A nanobody against Brevibacillus ADP-heptose synthase

Target, ADP-heptose synthase from Brevibacillus (possibly a single domain): MSKPFVIEAIMLAIYGELMAPSQPVEYLIPASTIYELDEFIQSPEPIMPLAGDDQYVRKVMQEMSKFFSDPFNRKRLEKGLIAPWSKVPFTFPNGVTLTIVNGEDNAMWGEIFDPVETQLLLTSIRFEVPMITDQPDFQDRILEYVVPVQFYDVEDFEFALEQGISLKELQEP

Starting nanobody: QLQLVESGGGLVQAGGSMRLSCAASRNIIRSTLGWHRQAPGKQRELVAKIRPRVADYADSVKGRFTISRDNTKNTVYLQMNSLKVEDTAVYYCAARRRHLYNVYWGQGTQVTVSS

This is the structural model for those sequences.
Amino acid sequence: MSKPFVIEAIMLAIYGELMAPSQPVEYLIPASTIYELDEFIQSPEPIMPLAGDDQYVRKVMQEMSKFFSDPFNRKRLEKGLIAPWSKVPFTFPNGVTLTIVNGEDNAMWGEIFDPVETQLLLTSIRFEVPMITDQPDFQDRILEYVVPVQFYDVEDFEFALEQGISLKELQEP
Amino acid sequence: QLQLVESGGGLVQAGGSMRLSCAASRNIIRSTLGWHRQAPGKQRELVAKIRPRVADYADSVKGRFTISRDNTKNTVYLQMNSLKVEDTAVYYCAARRRHLYNVYWGQGTQVTVSS
């Protein structure tokens, strides 16, 4: 059974280890972060400091964008993402499942978190699934405002796979 | 490539107000924009930043300074009220988009608060 995590799409391009996990994994990806990939692809500004790394990340983003833009996959998304919080899974032979989530707009977090951050938090809360994020400022605000989510940095990903959600439940007093 | 140009600095008496502007050469709607300042002999410090929907402030300026943005003009503002002599510094505009590597800085504008 795949272990679920909430993540934004671009992180799967930046951190190749997330697409080669030691165990089956499901990534819940807010649909808005898939659409954002084209903006990053077209940006003249680097994502990575080294040109070779930046070129590689851009190649992966282009492959992801092409996959979801394929007419068959696009039709699945268009039909499957109509209702709020609907999900469309794409399962790959290596045990990775990319599940696109139709997140609901919600202004409740808008004074603390930006739109992408809000989608990640709401998805994590709705499905009771931990997040993976590499953004320290976002992590700090989650803790400061006591948002009821669990998150992991990428360096803790394999540890999180081994522990899963059930260990979080055992940690309560 | 992204260019930031500050304006609005100058000399002001303590207790007065001043508004800084920072014009961006390109669309900033998805960027985090900020104001930093550097007083003589001190390290540059964050004053205020504004993400697409959220603003944050240093403790020393809360209640006195307001950061705002006008995405249609690609401009960010810093309204500074109840100015103190310790607010004297060169003020720098900065911009960064989430996941992009570069941080862009303006040239700076001097703010001098006289007693």
């Amino acid at each position: 059974m795949s272990k679920p995590f909430v993540i934004e799409a671009i992180m799967l391009a930046i951190y190749g280890e997330l697409m080669a996990p030691s165990q089956p994994v499901e990534y819940l990806i807010p649909a808005s972060t898939i659409y954002e990939l084209d903006e990053f692809i077209q940006s003249p500004e680097p994502i990575m400091p080294l040109a070779g790394d930046d070129q590689y990340v851009r190649k992966v983003m282009q492959e992801m964008s092409k996959f979801f833009s394929d007419p068959f996959n696009r039709k699945r998304l268009e039909k499957g993402l109509i209702a709020p919080w609907s999900k469309v899974p794409f399962t790959f032979p290596n045990g990775v499942t990319l599940t696109i989530v139709n997140g609901e707009d919600n202004a409740m977090w808008g004074e603390i978190f930006d739109p992408v951050e809000t989608q990640l938090l709401l998805t994590s809360i709705r499905f009771e699934v931990p997040m993976i994020t590499d953004q320290p400022d976002f992590q700090d605000r989650i803790l400061e405002y006591v948002v009821p989510v669990q998150f992991y940095d990428v360096e803790d990903f394999e540890f999180a796979l081994e522990q899963g959600i059930s260990l979080k439940e055992l940690q309560e007093p | 490539q992204l260019q930031l140009v500050e304006s609005g600095g100058g000399l002001v008496q303590a207790g007065g107000s001043m508004r800084l502007s920072c014009a961006a050469s390109r669309n900033i709607i998805r960027s985090t924009l900020g104001w930093h300042r550097q007083a003589p002999g001190k390290q540059r410090e964050l004053v205020a930043k504004i993400r697409p929907r959220v603003a944050d402030y240093a403790d020393s300026v809360k209640g006195r300074f307001t950061i705002s943005r006008d995405n249609t003009k690609n401009t960010v503002y810093l309204q500074m009220n109840s100015l103190k002599v310790e607010d004297t510094a060169v003020y720098y505009c900065a911009a960064r988009r989430r996941h992009l590597y570069n941080v862009y800085w303006g040239q700076g504008t001097q703010v001098t608060v006289s007693s």

Numbering runs sequentially along each chain, not by an antibody scheme. All structures and binding effects here are computed, not measured.

The site is largely acidic, with hydrophobic patches. The nanobody's CDR3 loop meets target E8, E36, E39 and F40 and follows the target loop from E45 to P49. CDR1 contacts target E39 and E45, while CDR2 reaches target I112, D114, D137 and R141.

The first candidate is R97K in CDR3, where arginine forms salt bridges with target E36 and E39 and rests on F40. The predicted verdict is destabilizing for binding. The model cannot place this nanobody reliably, so no contacts explain the loss, and arginine stays.

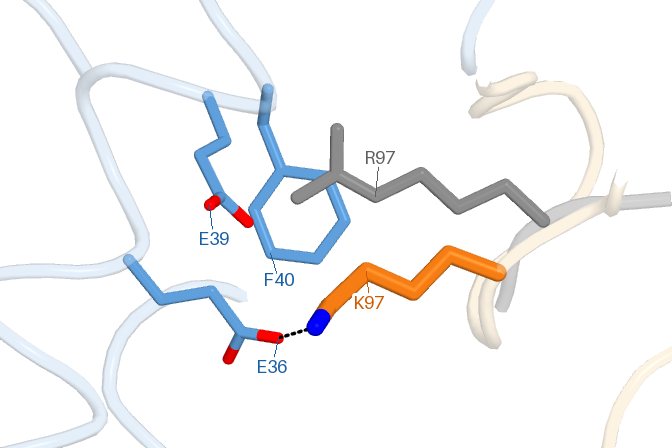
R97K near target E36, E39 and F40, with old side chains gray, new ones orange and target residues blue in the close-ups. Only one of the repeated predictions is pictured each time, with dashes for its possible hydrogen bonds; some don't hold up in repeat predictions, and the text doesn't count them.

P52A in CDR2 replaces a proline touching target D114, and V103P in CDR3 a valine with no steady contact. Predicted binding improves on the best design so far, and both are kept. A52 lies against target I112 and F113, while binder N102 and Y104 gain hydrogen bonds to target E45 and S43, respectively. The loops may settle better, but neither mutation can be credited alone.

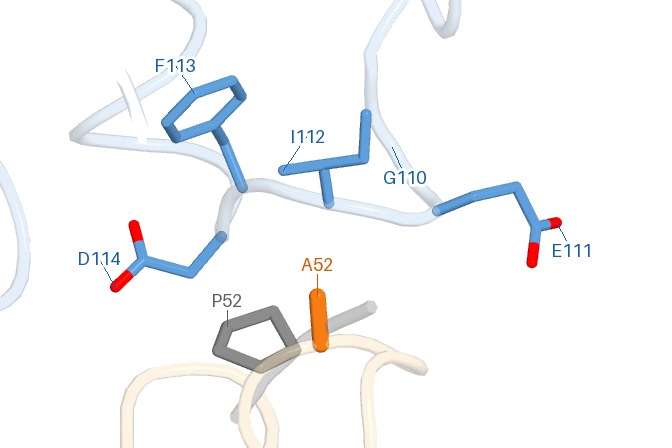
P52A near target I112, F113 and D114, with the old binder laid onto the new pose.

R97V removes the arginine bridging target E36 and E39. The mutation spares predicted affinity but is not adopted. Valine finds no lasting partner and binder R51 loses its bridge to target D137, so the contacts do not explain the tolerance.

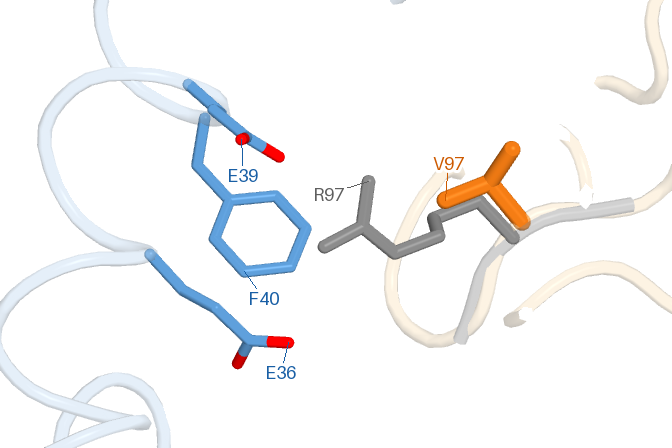
R97V near target E36, E39 and F40.

Y101Q changes a CDR3 tyrosine that touches target P46 and P49 and pairs with P46 backbone to backbone. It is expected to improve binding and is carried forward. Glutamine keeps those contacts, adds target I47 and M48, and hydrogen-bonds to the I47 backbone. A slimmer, flexible side chain may fit this loop better.

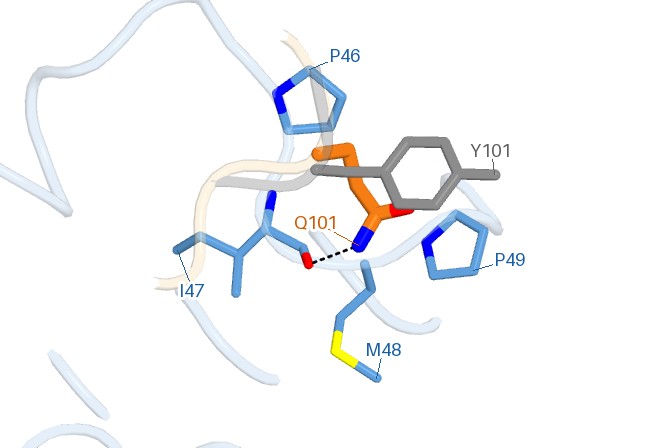
Y101Q beside target P46 to P49.

R53A and N102R alter a CDR2 residue backbone-paired with target E111 and a CDR3 residue hydrogen-bonded to target E45. In silico, the pair looks like a downgrade and is dropped. A53 retains the backbone bond, but R102 only grazes target E45 and P46, so the lost hydrogen bond is a plausible cause.

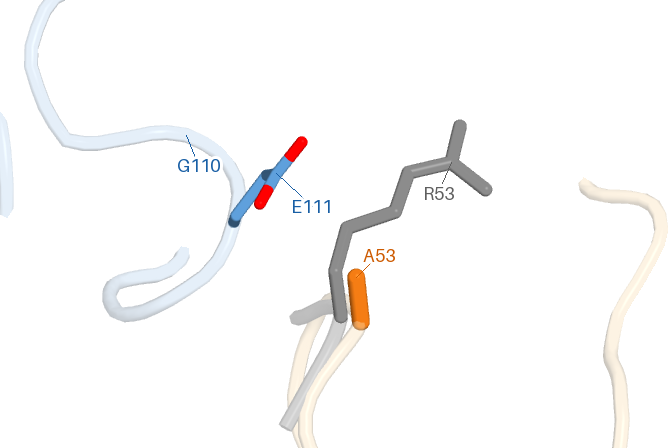
R53A near target G110 and E111.

R30T shortens a CDR1 arginine that bridges target E39 and touches V116. This candidate is predicted to outperform the best design so far and replaces it. Threonine sits against target D114, suggesting that a compact fit is worth more here than the salt bridge.

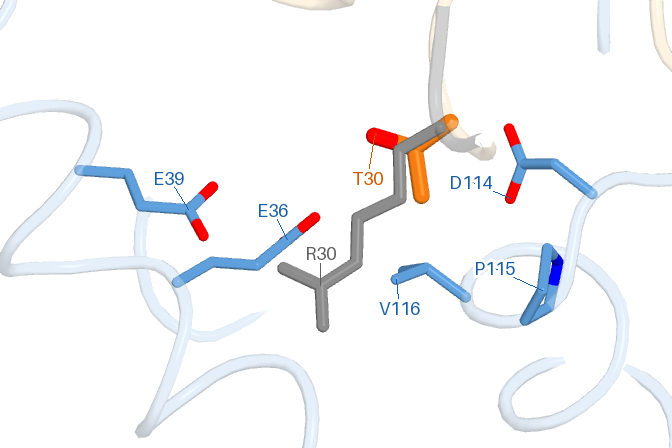
R30T near target E39, D114 and V116.

L100W replaces a CDR3 leucine lying on target F40, S43 and E45, while Q101F replaces the glutamine along target P46 to P49. The computed effect is destabilizing for binding, and neither is kept. W100 moves to a patch including target I10, M11 and Y15, and F101 loses the backbone pairing with target P46. Together the rings probably force CDR3 out of register.

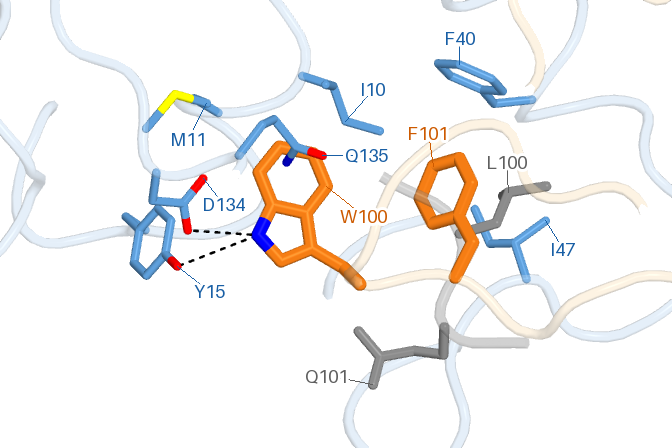
L100W and Q101F near target I10, M11, Y15, F40 and I47, with the old binder laid onto the new pose.

R51Q changes a CDR2 arginine that bridges target D137 but sits near the positive target R141. Modelled binding improves over the best design so far, and the mutation stays. Glutamine hydrogen-bonds to both residues, probably relieving charge repulsion while preserving polar contact.

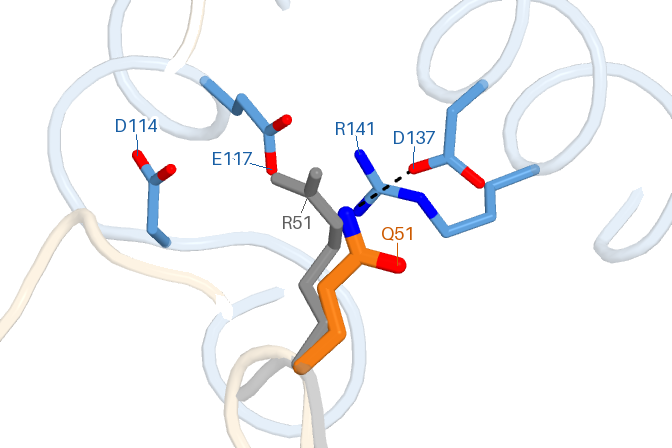
R51Q near target D137 and R141.

R97L and N102G remove the side chains that bridge target E36 and E39 and hydrogen-bond to E45. They severely compromise predicted affinity and are discarded. No reliable bound structure emerges to show how the blame divides.

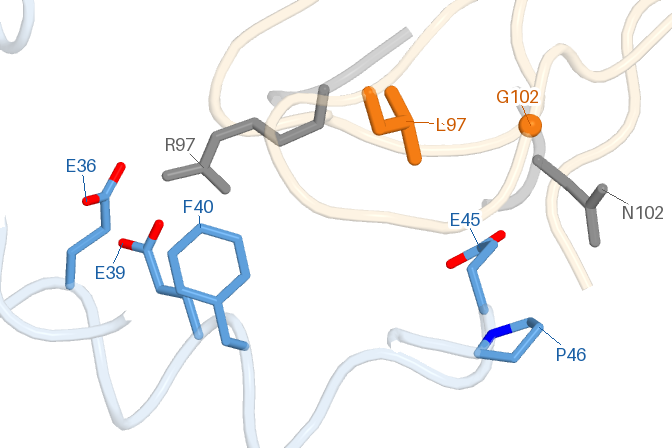
R97L and N102G near target E36, E39, F40, E45 and P46.

R97N puts a short amide in place of the arginine at target E36, E39 and F40. It is expected to weaken binding greatly and is rejected. Asparagine makes no persistent contact. Lost salt bridges cannot be the whole reason, since valine was tolerated earlier; intervening mutations or loop shape may matter.

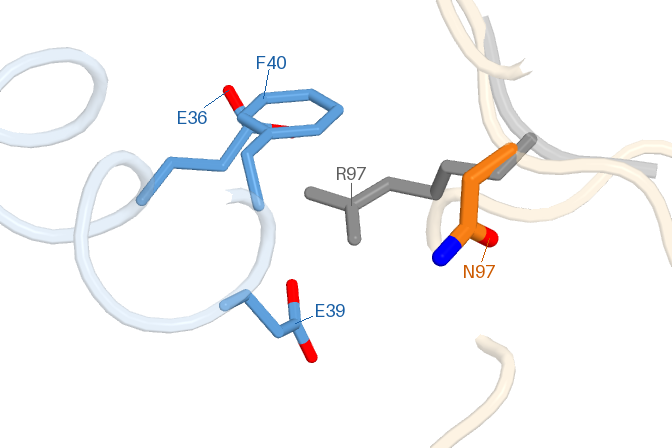
R97N near target E36, E39 and F40.

I29G removes a CDR1 side chain resting on target P115. Computationally it looks like a wash, and isoleucine remains. Glycine only brushes target D114 and P115, suggesting that the original contact contributes little.

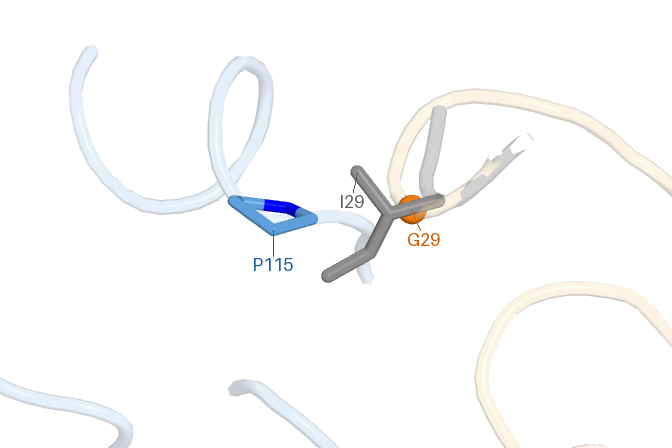
I29G beside target P115.

R53K and R97K exchange two arginines, one against target E111 and the other at target E36, E39 and F40. The candidate is predicted to outperform the best design so far, and both are adopted. K53 adds a salt bridge to target E111, while K97 keeps arginine's partners. The new bridge may help, but is not tested alone. R97K by itself was unfavorable in the starting design, so context appears important.

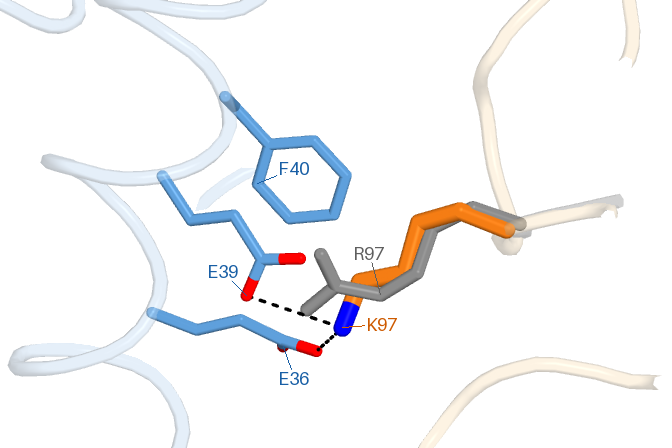
R97K near target E36, E39 and F40.

N102G, now alone, removes the amide bonded to target E45. The prediction is strongly destabilizing for binding, so asparagine stays. Glycine holds no stable contact, binder Y104 leaves target P44, and binder Q51 loses its bond to target D137. The asparagine probably both anchors and shapes CDR3.

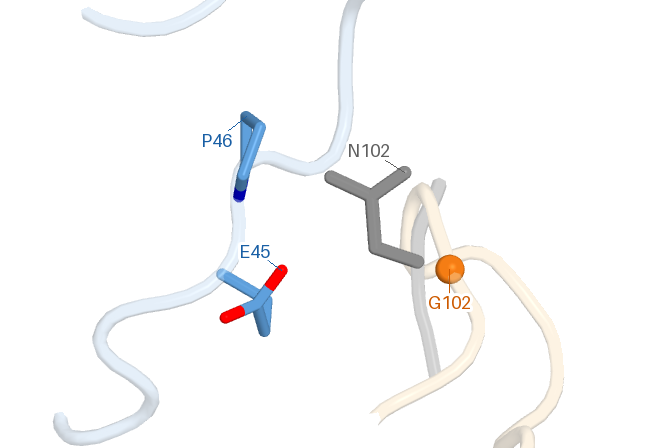
N102G near target E45 and P46.

T30S trims a threonine touching target D114 and V116, and Q101R replaces the glutamine bonded to the target I47 backbone. Predicted binding weakens relative to the best design so far, which stands. Serine makes only glancing contacts, and arginine follows the target loop without the I47 bond. Either loss could contribute.

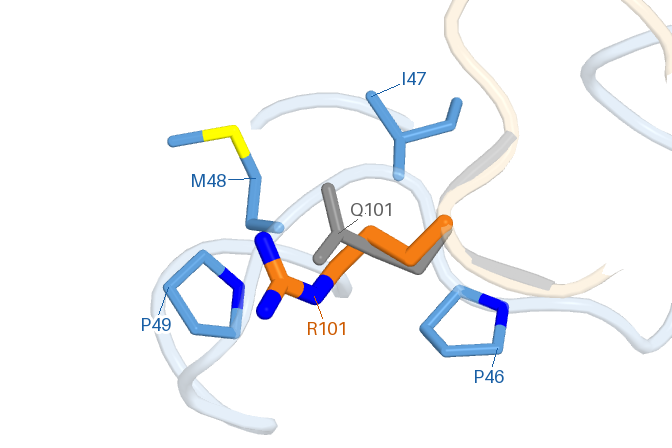
Q101R beside target P46 to P49.

Q51Y and K53Y replace the CDR2 side chains bonded to target D137 and E111, respectively. The mutations compromise computed affinity and are set aside. The tyrosines still touch target R141 and E111, but the D137 hydrogen bond and E111 salt bridge vanish, suggesting that aromatic bulk does not compensate for polar pairing.

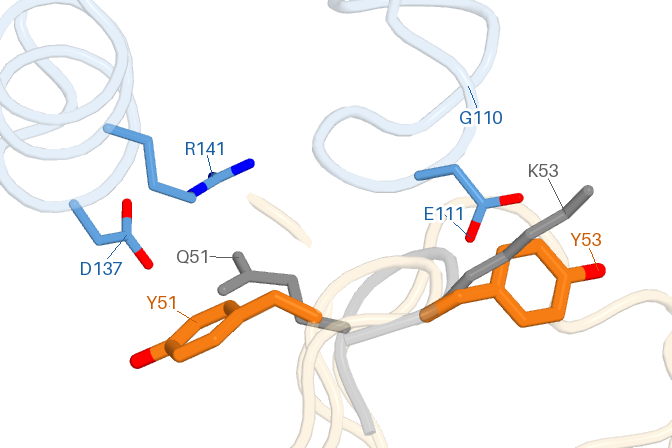
Q51Y and K53Y near target G110, E111, D137 and R141.

R98K changes a CDR3 arginine that bridges target E8, E36 and D114 and touches V116 and Q135. It is expected to weaken binding and is not kept. Lysine bridges target D114 and E117 instead; its amine probably cannot span the acids that the broad guanidinium group reaches.

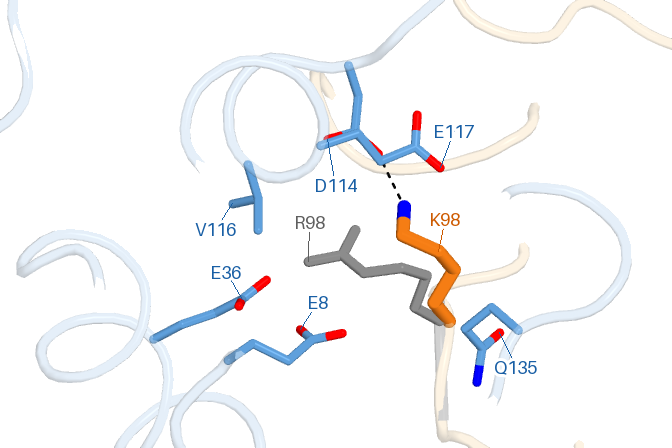
R98K among target E8, E36, D114, V116, E117 and Q135.

T30N and Q101L alter the threonine on target D114 and V116 and the glutamine along target P46 to P49. In the model the pair looks like an even trade and is not adopted. N30 gains a hydrogen bond to the target V116 backbone, while L101 keeps the packing and backbone pairing but loses the bond to target I47. The effects may cancel, or both may be small.

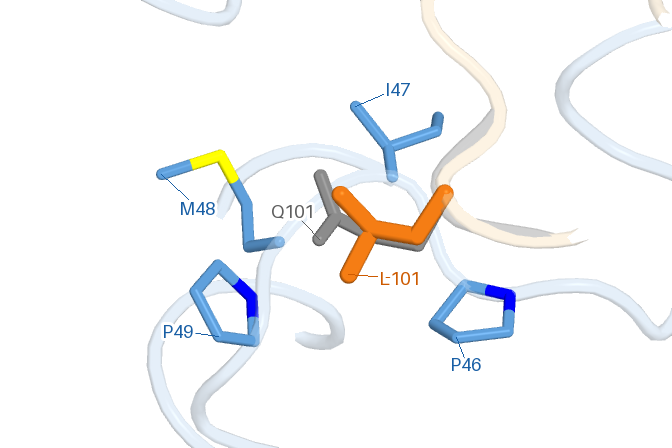
Q101L beside target P46 to P49.

T30V removes the hydroxyl from the threonine on target D114 and V116, and P103K replaces a proline that scarcely reaches target E45. The best design so far is predicted to remain the better binder. V30 retains only target D114, and K103 finds no steady partner. Lost polarity at 30 or lost rigidity at 103 could be responsible.

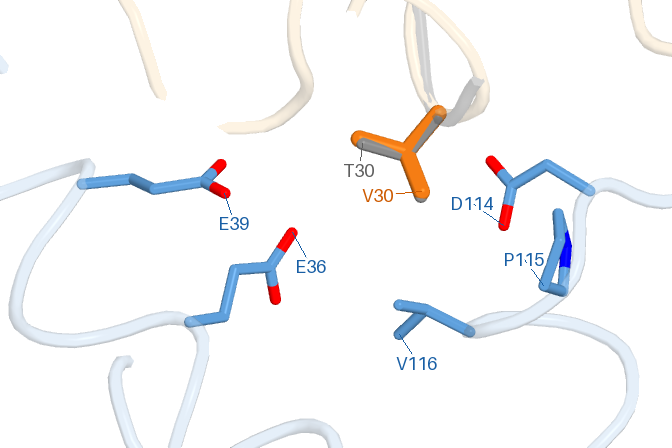
T30V near target D114, P115 and V116.

The best design overall carries R30T, R51Q, P52A, R53K, R97K, Y101Q and V103P. It is predicted to bind far better than the starting nanobody, with a confidently modelled interface.

Final nanobody: QLQLVESGGGLVQAGGSMRLSCAASRNIITSTLGWHRQAPGKQRELVAKIQAKVADYADSVKGRFTISRDNTKNTVYLQMNSLKVEDTAVYYCAARKRHLQNPYWGQGTQVTVSS

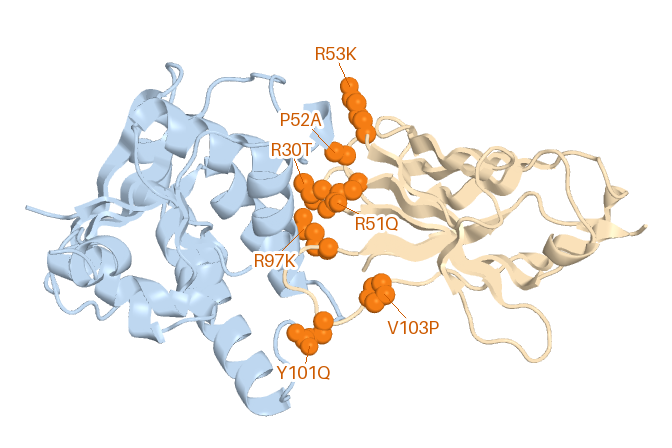
The final complex, with the target pale blue, the binder pale orange and side chains that differ from the start as orange spheres.

The predictions favor an interface built around CDR3. Binder R98 spans target E8, E36 and D114, binder H99 sits among target I10, M11 and F40, and binder N102 bonds to target E45. Binder L100 and Q101 follow the target loop, where keeping the backbone pairing with P46 appears useful. Position 97 depends on context, but a long positive side chain reaches target E36 and E39. Outside CDR3, the predictions favor a compact polar residue at binder 30 and a neutral amide at 51. Binder A52 with P103, and K53 with K97, are supported as pairs.

They disfavor glycine at binder 102 and asparagine at 97 most strongly, along with leucine at 97 combined with that glycine. Lysine at 98, arginine at 30 or 51, and paired aromatics at 100 and 101 or at 51 and 53 also fare worse. Even on this acidic surface, positive charge is expected to help only where it fits.